The target was a DUF3820 family protein from Bacteroidota, and the binder was a nanobody directed at a mostly helical site on its surface.

Target sequence: MDFDPREQLLKLAHAKMPFGKYEGRFLVDLPEYYVIWLKNNRLPQGLLGRQILEVYELKLNGMESILRELRSRYRKP

Starting nanobody: QVQLQESGGGLVQPGGSLRLSCAASGFTFLIYAMRWYRQAPGEEREFVAFISRATGTTNYADSVKGRFTISRDNGKNTLYLQMNSLKPEDTAVYFCVATTLNLEDSWGQGTQVTVSS

The two are predicted to dock like this:
């Protein structure tokens, strides 16, 4: 029953948009306006929606580069 | 560096309540998620509760679901654990843990909770 935030964070670092205008782009690389629009209008259910909210907060705090470093340093889980 | 300090532990009778606090300081902007663990004498550390910084998504060990509530005060960089309906089996040292965006865990020193008649 342990929840492993390391695994969750690495999954986020490698997650890609599965549909729409930016299909195939890493979530962290989605434009801010698009992340805001999804959050306010069409937030996906489940894991993807939570990951988009995580990306939104990282962008608000200017922490995208940390996530990009993790992606380059660690392989997709 | 993230530093964590727990407080709020103590002695309580079965059925009682306690609220634990964990104050975070240092590079708190690096915190991705926070957890509570506990350790009873002679046992391994056991997961209790999790909260994500960004979404407030929570998860609980089955043994505490419905009795314990994890929460955060974003303005104070403080993590809480509200413990209700306490049982002797909840007796342990409770640890606050922060996982940072660098994939590192920081642990507090722990606070003792004792549930006894």
């Amino acid at each position: 029953m342990d929840f492993d935030p390391r695994e969750q964070l690495l999954k986020l670092a490698h997650a890609k948009m599965p549909f729409g205008k930016y299909e195939g782009r890493f979530l962290v690389d989605l434009p801010e306006y698009y992340v805001i629009w999804l959050k306010n209008n069409r937030l996906p259910q489940g894991l993807l929606g939570r990951q988009i909210l995580e990306v939104y907060e990282l962008k608000l705090n200017g922490m995208e580069s940390i996530l990009r470093e993790l992606r380059s340093r660690y392989r997709k889980p | 560096q993230v530093q964590l300090q727990e407080s709020g532990g103590g002695l309580v009778q079965p059925g009682g309540s306690l609220r634990l606090s964990c104050a975070a300081s240092g590079f708190t902007f690096l915190i991705y998620a926070m957890r509570w663990y506990r350790q009873a004498p002679g046992e391994e550390r056991e997961f209790v509760a999790f909260i994500s910084r960004a979404t407030g998504t929570t998860n609980y060990a089955d043994s505490v679901k419905g009795r314990f509530t994890i929460s955060r005060d974003n303005g104070k960089n403080t993590l809480y654990l509200q413990m209700n309906s306490l049982k002797p089996e909840d007796t342990a040292v409770y640890f606050c843990v922060a996982t940072t965006l660098n994939l590192e865990d920081s642990w507090g020193q722990g606070t003792q909770v004792t549930v006894s008649s």

The target site combined a hydrophobic patch (Pro5, Leu9, Leu10, Leu58, Met63, Ile66, Leu70) with polar residues, including Arg6, Arg50, Glu54, Glu57 and Asn61, and the loop aromatics Phe3 and Tyr74. All structures and binding changes were predicted computationally, not measured in the lab. Each trial mutated the best design so far, called the template. Numbering is sequential along each chain and follows no antibody scheme.

## Trial 1

Tyr32→Phe + Asn102→Arg, in CDR1 and CDR3, improved the modelled interface, and both mutations entered the template. Phe32 kept the tyrosine's contacts with target Pro5, Leu9 and Glu54 and added Gln8, while residue 102 only grazed target Ile66 before and after. Losing the hydroxyl may have suited the ring's partly nonpolar surroundings, but neither mutation was tested alone.

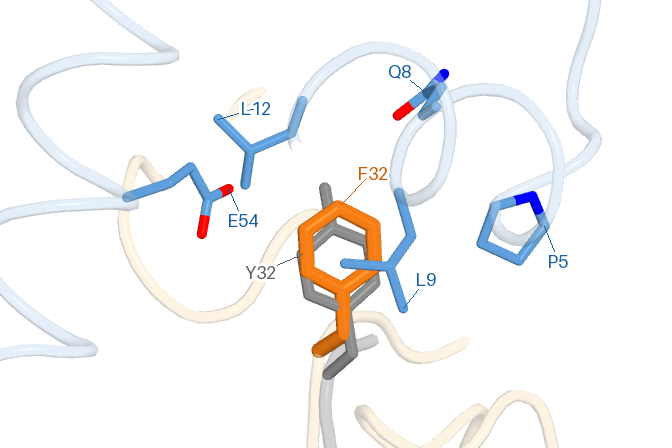
Tyr32→Phe beside target Pro5, Gln8, Leu9 and Glu54, with the old side chain gray, the new one orange and target residues blue. In every panel, a dashed line is a polar contact in that particular model; a bond that most other predictions lack is treated as absent in the text.

## Trial 2

Thr55→Asp in CDR2 left the modelled interface about the same and was not kept. Threonine had touched target Arg50, Leu53 and Glu54, whereas aspartate reached only Arg50. Nearby contacts rearranged, and binder Ser52 lost its hydrogen bond to target Glu54. Attraction between the new carboxylate and the arginine may have offset the losses.

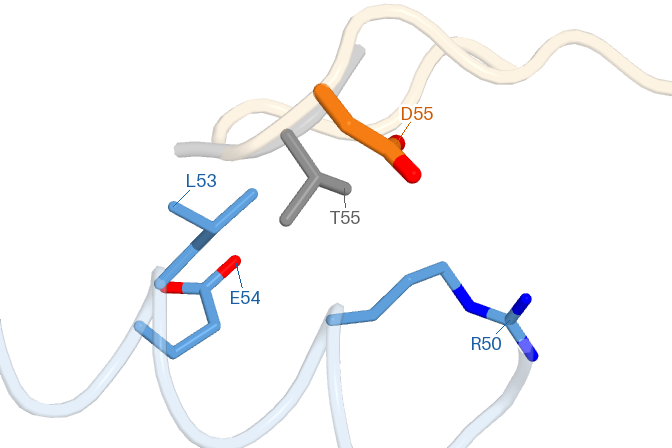
Thr55→Asp with target Arg50, Leu53 and Glu54.

## Trial 3

With Asn59→Tyr in CDR2, the modelled interface deteriorated, so asparagine stayed. Both side chains lay against target Phe3. An aromatic ring might seem a natural partner for phenylalanine, but it reached no additional residue, and the contacts did not explain the decline.

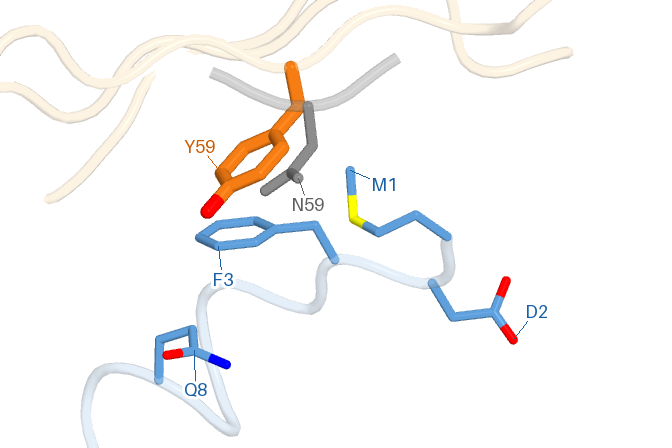
Asn59→Tyr near target Met1, Asp2, Phe3 and Gln8.

## Trial 4

Ala54→Asn + Leu103→Val, in CDR2 and CDR3, was expected to reduce affinity sharply and was discarded. The nanobody could no longer be placed reliably. In the template, Ala54 sat against target Glu54 and Glu57, and Leu103 reached target Arg6, Leu9, Leu10, Leu70 and Tyr74. Valine may have been too short for that cluster, or asparagine too large beside the glutamates.

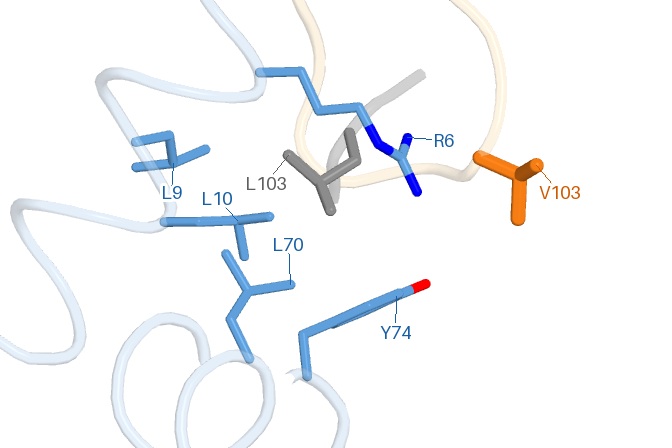
Leu103→Val laid onto the template's pose, with target Arg6, Leu9, Leu10, Leu70 and Tyr74.

## Trial 5

The modelled interface deteriorated severely with Leu30→Ser in CDR1, and the template was retained. Leucine had only brushed target Met63 and Ile66, yet the variant had no dependable binding pose. Such light contact hardly accounted for the loss, so leucine may instead have supported the shape of the loop.

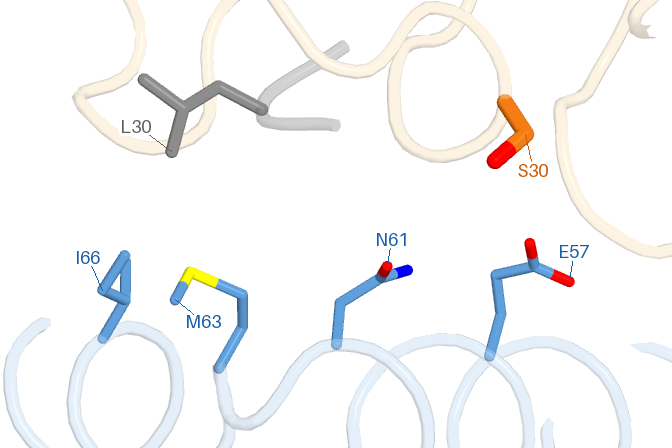
Leu30→Ser superimposed on the template's pose, near target Glu57, Asn61, Met63 and Ile66.

## Trial 6

Phe50→Leu + Leu101→Ile, in CDR2 and CDR3, made little difference to predicted affinity and was not adopted. Residue 50 still met target Pro5. Ile101 preserved the contacts with target Leu9, Leu58 and Met63 and added Ile66. Both replacements were hydrophobic, which probably explained why the pair was tolerated.

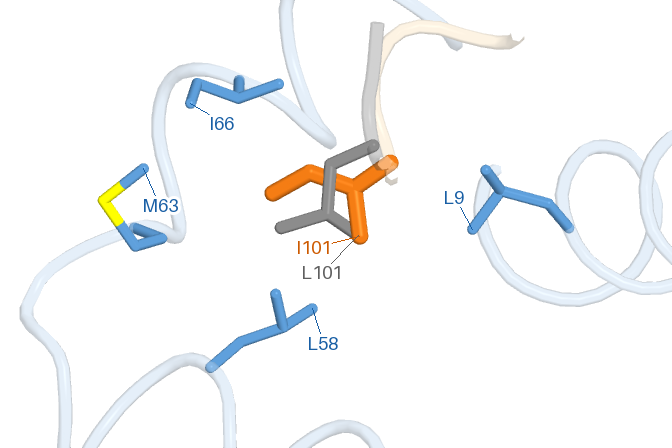
Leu101→Ile among target Leu9, Leu58, Met63 and Ile66.

## Trial 7

Phe29→Ser in CDR1 was expected to enhance affinity and was carried forward. Phenylalanine had rested on target Met63, while serine lay against target Asn61 instead. A small polar side chain may have fitted this edge of the hydrophobic patch better than a bulky ring, although no new hydrogen bond was seen.

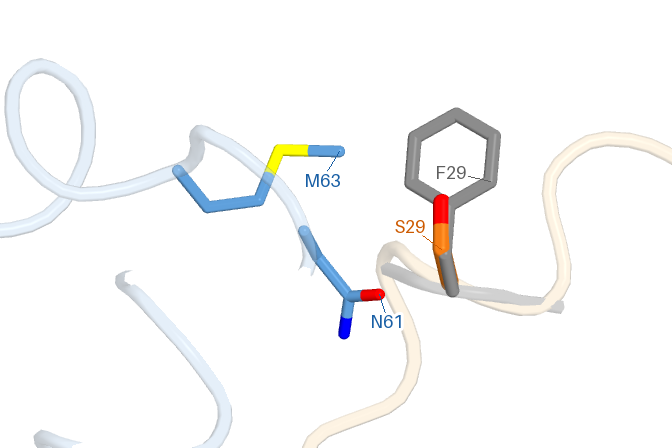
Phe29→Ser with target Asn61 and Met63.

## Trial 8

Thr99→Phe in CDR3 improved the modelled interface and joined the template. Threonine had reached only target Pro5, but the ring spanned Pro5, Arg6 and Leu9. This broader coverage apparently outweighed two losses: the contact of binder Arg102 with target Ile66, and a backbone hydrogen bond between binder Leu103 and target Arg6.

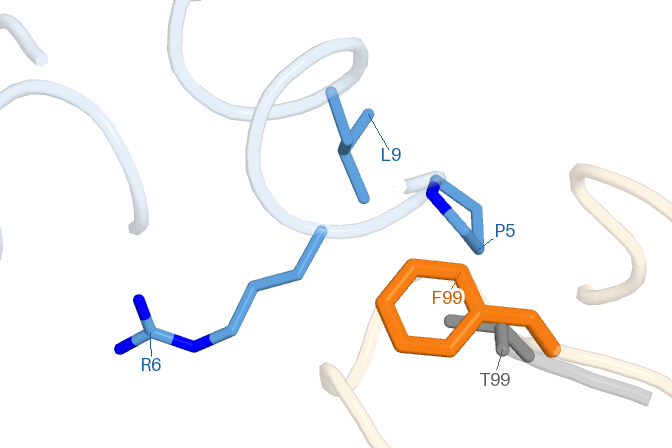
Thr99→Phe beside target Pro5, Arg6 and Leu9.

## Trial 9

Arg53→Thr in CDR2 was predicted to reduce affinity and was dropped. Arginine had lightly touched target Glu57 and Asn61, whereas threonine made no lasting contact. Binder Ser52 and Thr57 also lost their respective links to target Glu54 and Arg50. The long, positive side chain, which formed a salt bridge to Glu57 in the starting design, may have helped position CDR2.

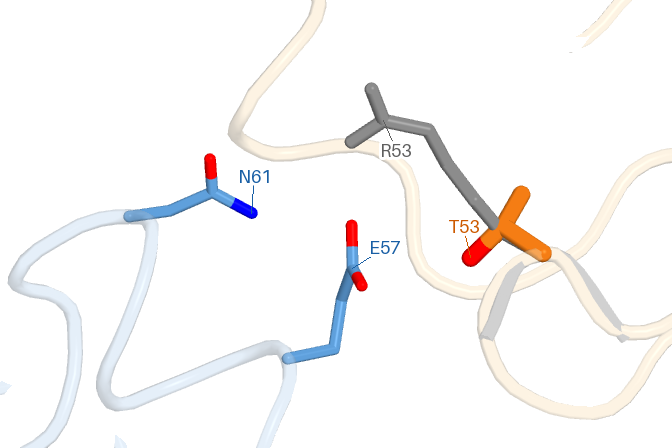
Arg53→Thr near target Glu57 and Asn61.

## Trial 10

After Ser52→Gly in CDR2, the modelled interface was essentially unchanged, and the template stood. The serine's hydrogen bond to target Glu54 disappeared, as did the contact between binder Thr55 and target Leu53. That bond seemed to contribute little, perhaps because water can satisfy the same polar groups.

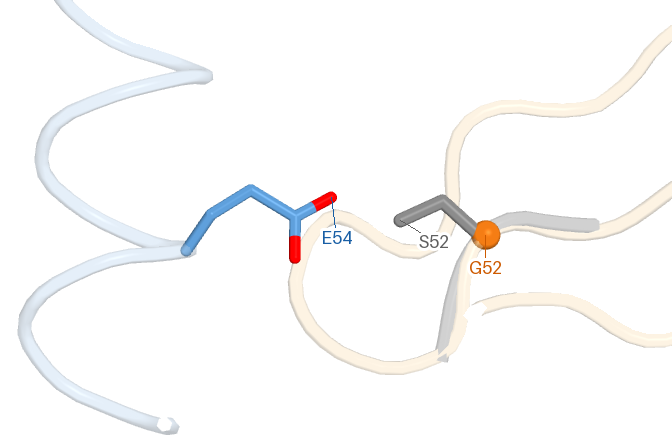
Ser52→Gly with target Glu54.

## Trial 11

Thr28→Ile in CDR1 had no appreciable effect on predicted affinity and was not retained. Neither side chain engaged the target consistently, so the added hydrophobic surface presumably had nothing to cover.

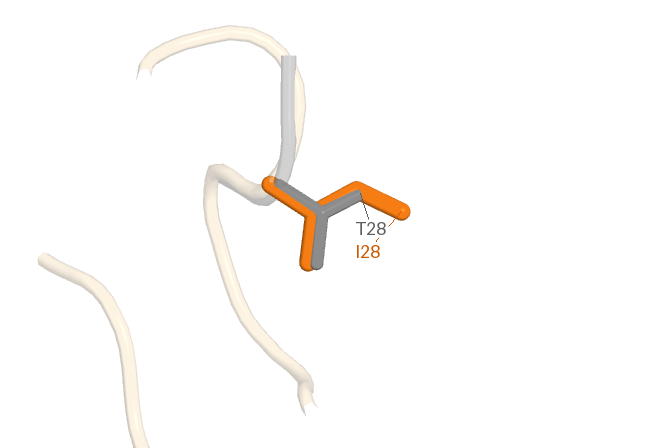
Thr28→Ile, with no target residue close enough to be drawn.

## Trial 12

With Ala54→Tyr + Leu103→Tyr, the modelled interface deteriorated, and neither mutation was kept. Tyr54 still contacted target Glu54 and Glu57. Tyr103 held target Leu10 and Tyr74 and gained Arg6, but lost Leu9 and Leu70. Binder Asp105 formed a salt bridge with target Arg6, while CDR2 lost other contacts with target Leu53 and Glu54. Either ring may have been too bulky to seat well.

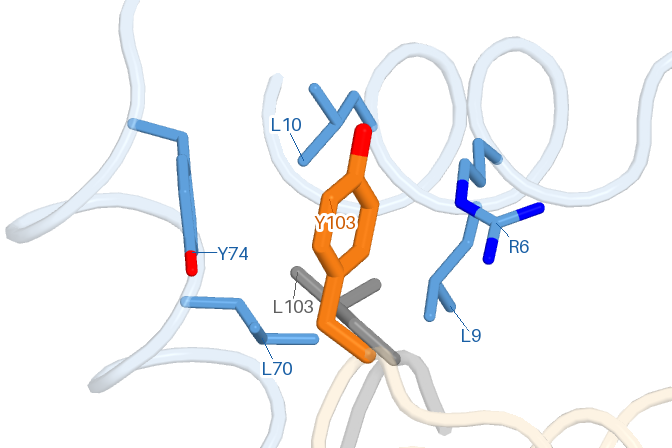
Leu103→Tyr among target Arg6, Leu9, Leu10, Leu70 and Tyr74.

## Trial 13

The modelled interface held steady with Thr55→Ser, leaving the template as it was. Serine stayed against target Arg50 and Leu53 but no longer met Glu54. Together with the earlier aspartate, this suggested that the threonine's methyl group was dispensable.

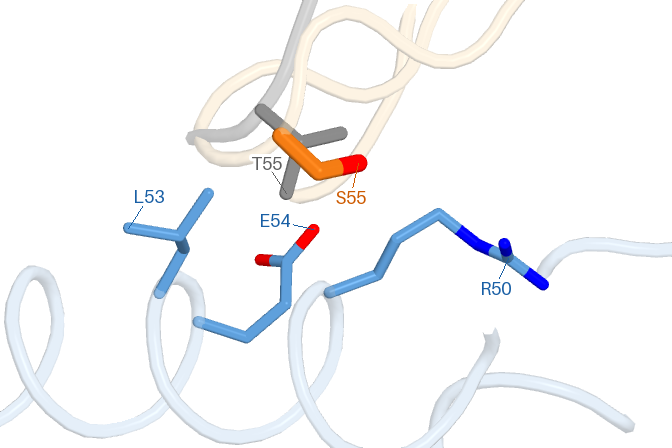
Thr55→Ser beside target Arg50, Leu53 and Glu54.

## Trial 14

Leu101→Glu in CDR3 was expected to reduce affinity greatly and was rejected. Leucine had nestled among target Leu9, Leu58 and Met63, of which glutamate kept only Met63. The nanobody shifted, altering CDR1 and CDR2 contacts as well. Since isoleucine had been tolerated here, the likely cause was the cost of burying a charge among nonpolar side chains.

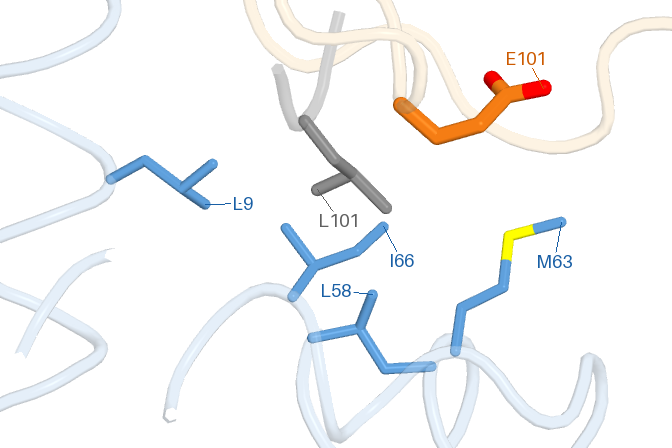
Leu101→Glu with target Leu9, Leu58, Met63 and Ile66.

## Trial 15

Phe99→Val caused the modelled interface to deteriorate markedly, so phenylalanine remained. Valine touched target Pro5 but not Arg6 or Leu9, and renewed contact between binder Arg102 and target Ile66 did not compensate. Valine resembles the original threonine in shape, suggesting that this position needed the ring's reach and that hydrophobicity alone was insufficient.

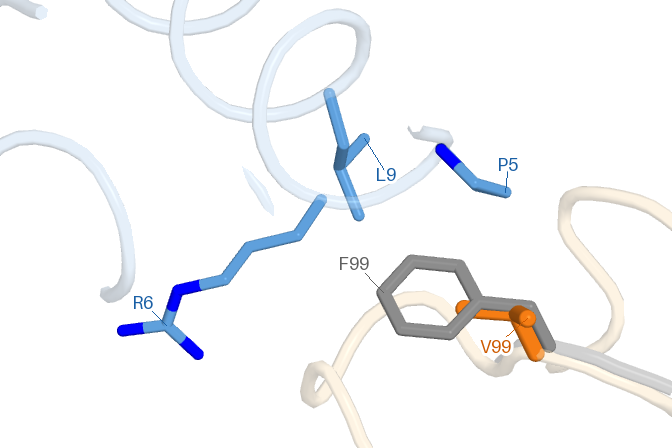
Phe99→Val near target Pro5, Arg6 and Leu9.

## Trial 16

Phe32→Ile + Leu101→Phe was predicted to reduce affinity substantially and was set aside. No trustworthy pose emerged. In the template, both residues bore on target Leu9, with Phe32 also covering Pro5, Gln8 and Glu54. Removing one ring may have left a gap, or adding the other may have crowded target Leu58 and Met63; the effects could not be separated.

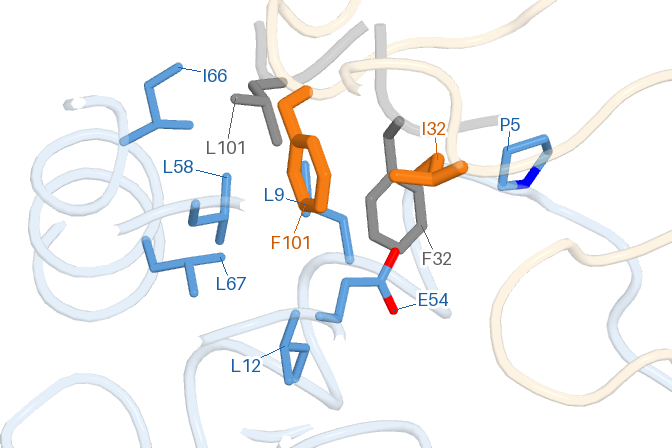
Phe32→Ile + Leu101→Phe with target Pro5, Leu9, Leu12, Glu54, Leu58, Ile66 and Leu67.

## Trial 17

The modelled interface deteriorated steeply with Ala54→Gln + Leu103→Ser, which was not carried forward. The nanobody's placement became uncertain. Serine probably could not replace leucine against target Leu9, Leu10, Leu70 and Tyr74. However, every mutation of binder Leu103 came with a larger residue at 54, so crowding there remained a possible cause.

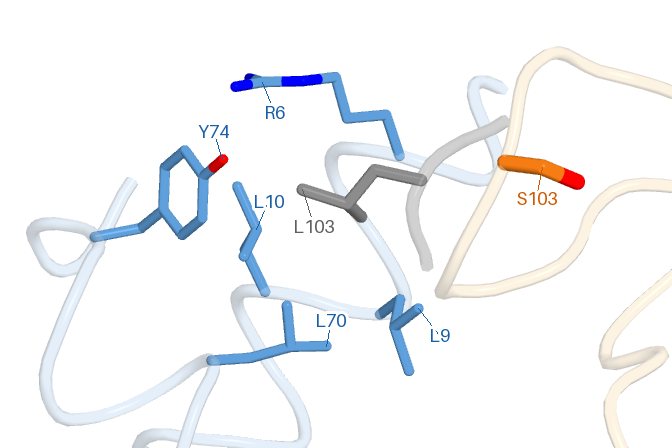
Leu103→Ser overlaid on the template's pose, with target Arg6, Leu9, Leu10, Leu70 and Tyr74.

## Trial 18

Phe50→Gln + Arg53→Pro, both in CDR2, was expected to reduce affinity and was not kept. Phenylalanine had covered target Phe3 and Pro5, whereas glutamine only skimmed Phe3. Proline lost the arginine's light contacts, and binder Ser52 and Thr55 parted from target Glu54. Binder framework residue Arg35 gained a hydrogen bond to the backbone of target Phe3. Because replacing Arg53 alone had already been unfavorable, the cost of Gln50 was unclear.

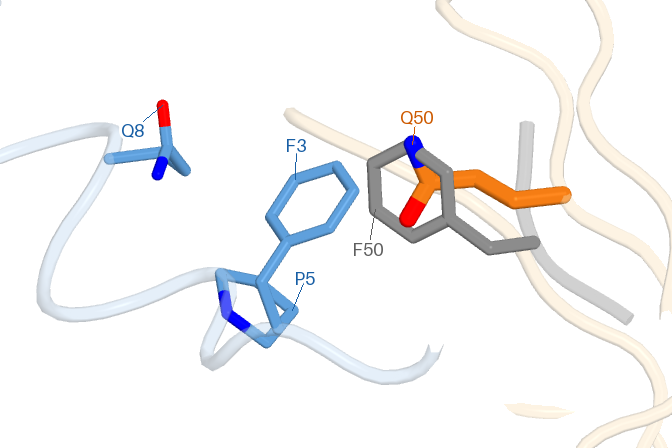
Phe50→Gln beside target Phe3, Pro5 and Gln8.

## Final design

The best design was the template established in trial 8, carrying Phe29→Ser + Tyr32→Phe + Thr99→Phe + Asn102→Arg. Its modelled interface was greatly improved over the start and was predicted with confidence.

Final sequence: QVQLQESGGGLVQPGGSLRLSCAASGFTSLIFAMRWYRQAPGEEREFVAFISRATGTTNYADSVKGRFTISRDNGKNTLYLQMNSLKPEDTAVYFCVAFTLRLEDSWGQGTQVTVSS

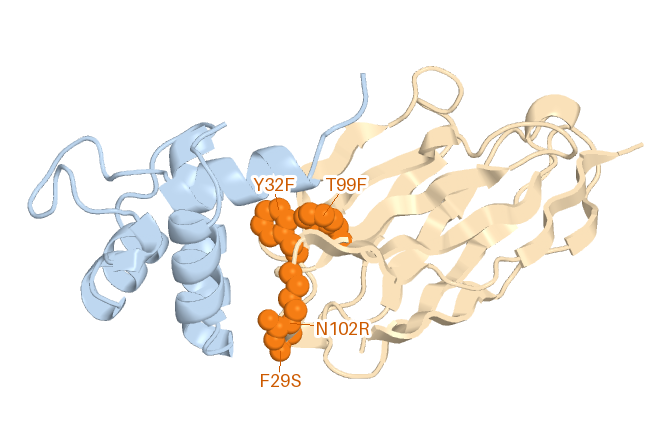
The final complex, with the target pale blue, the binder pale orange and side chains that differ from the start as orange spheres.

## What the target wants

The predictions favored a hydrophobic core around target Pro5 and Leu9. This meant a large ring at binder position 99 and an aliphatic residue at 101, either leucine or, in one paired mutation, isoleucine. Binder Phe32 and Leu103 completed the core, though their evidence came only from paired mutations.

Around that core, the predictions favored a binder with small, polar Ser29, with Leu30 retained and with Arg53 near target Glu57. Less directly, they supported a small residue at 54 and a hydrophobic one at 50. Binder positions 28, 52 and 55 tolerated the replacements tried.

The changes to avoid, on the same computed evidence, were a negative charge at 101, a short side chain at 99, serine at 30, loss of Arg53 and tyrosine at 59. Replacing Leu103 while enlarging Ala54 was also disfavored, as was combining Ile32 with Phe101.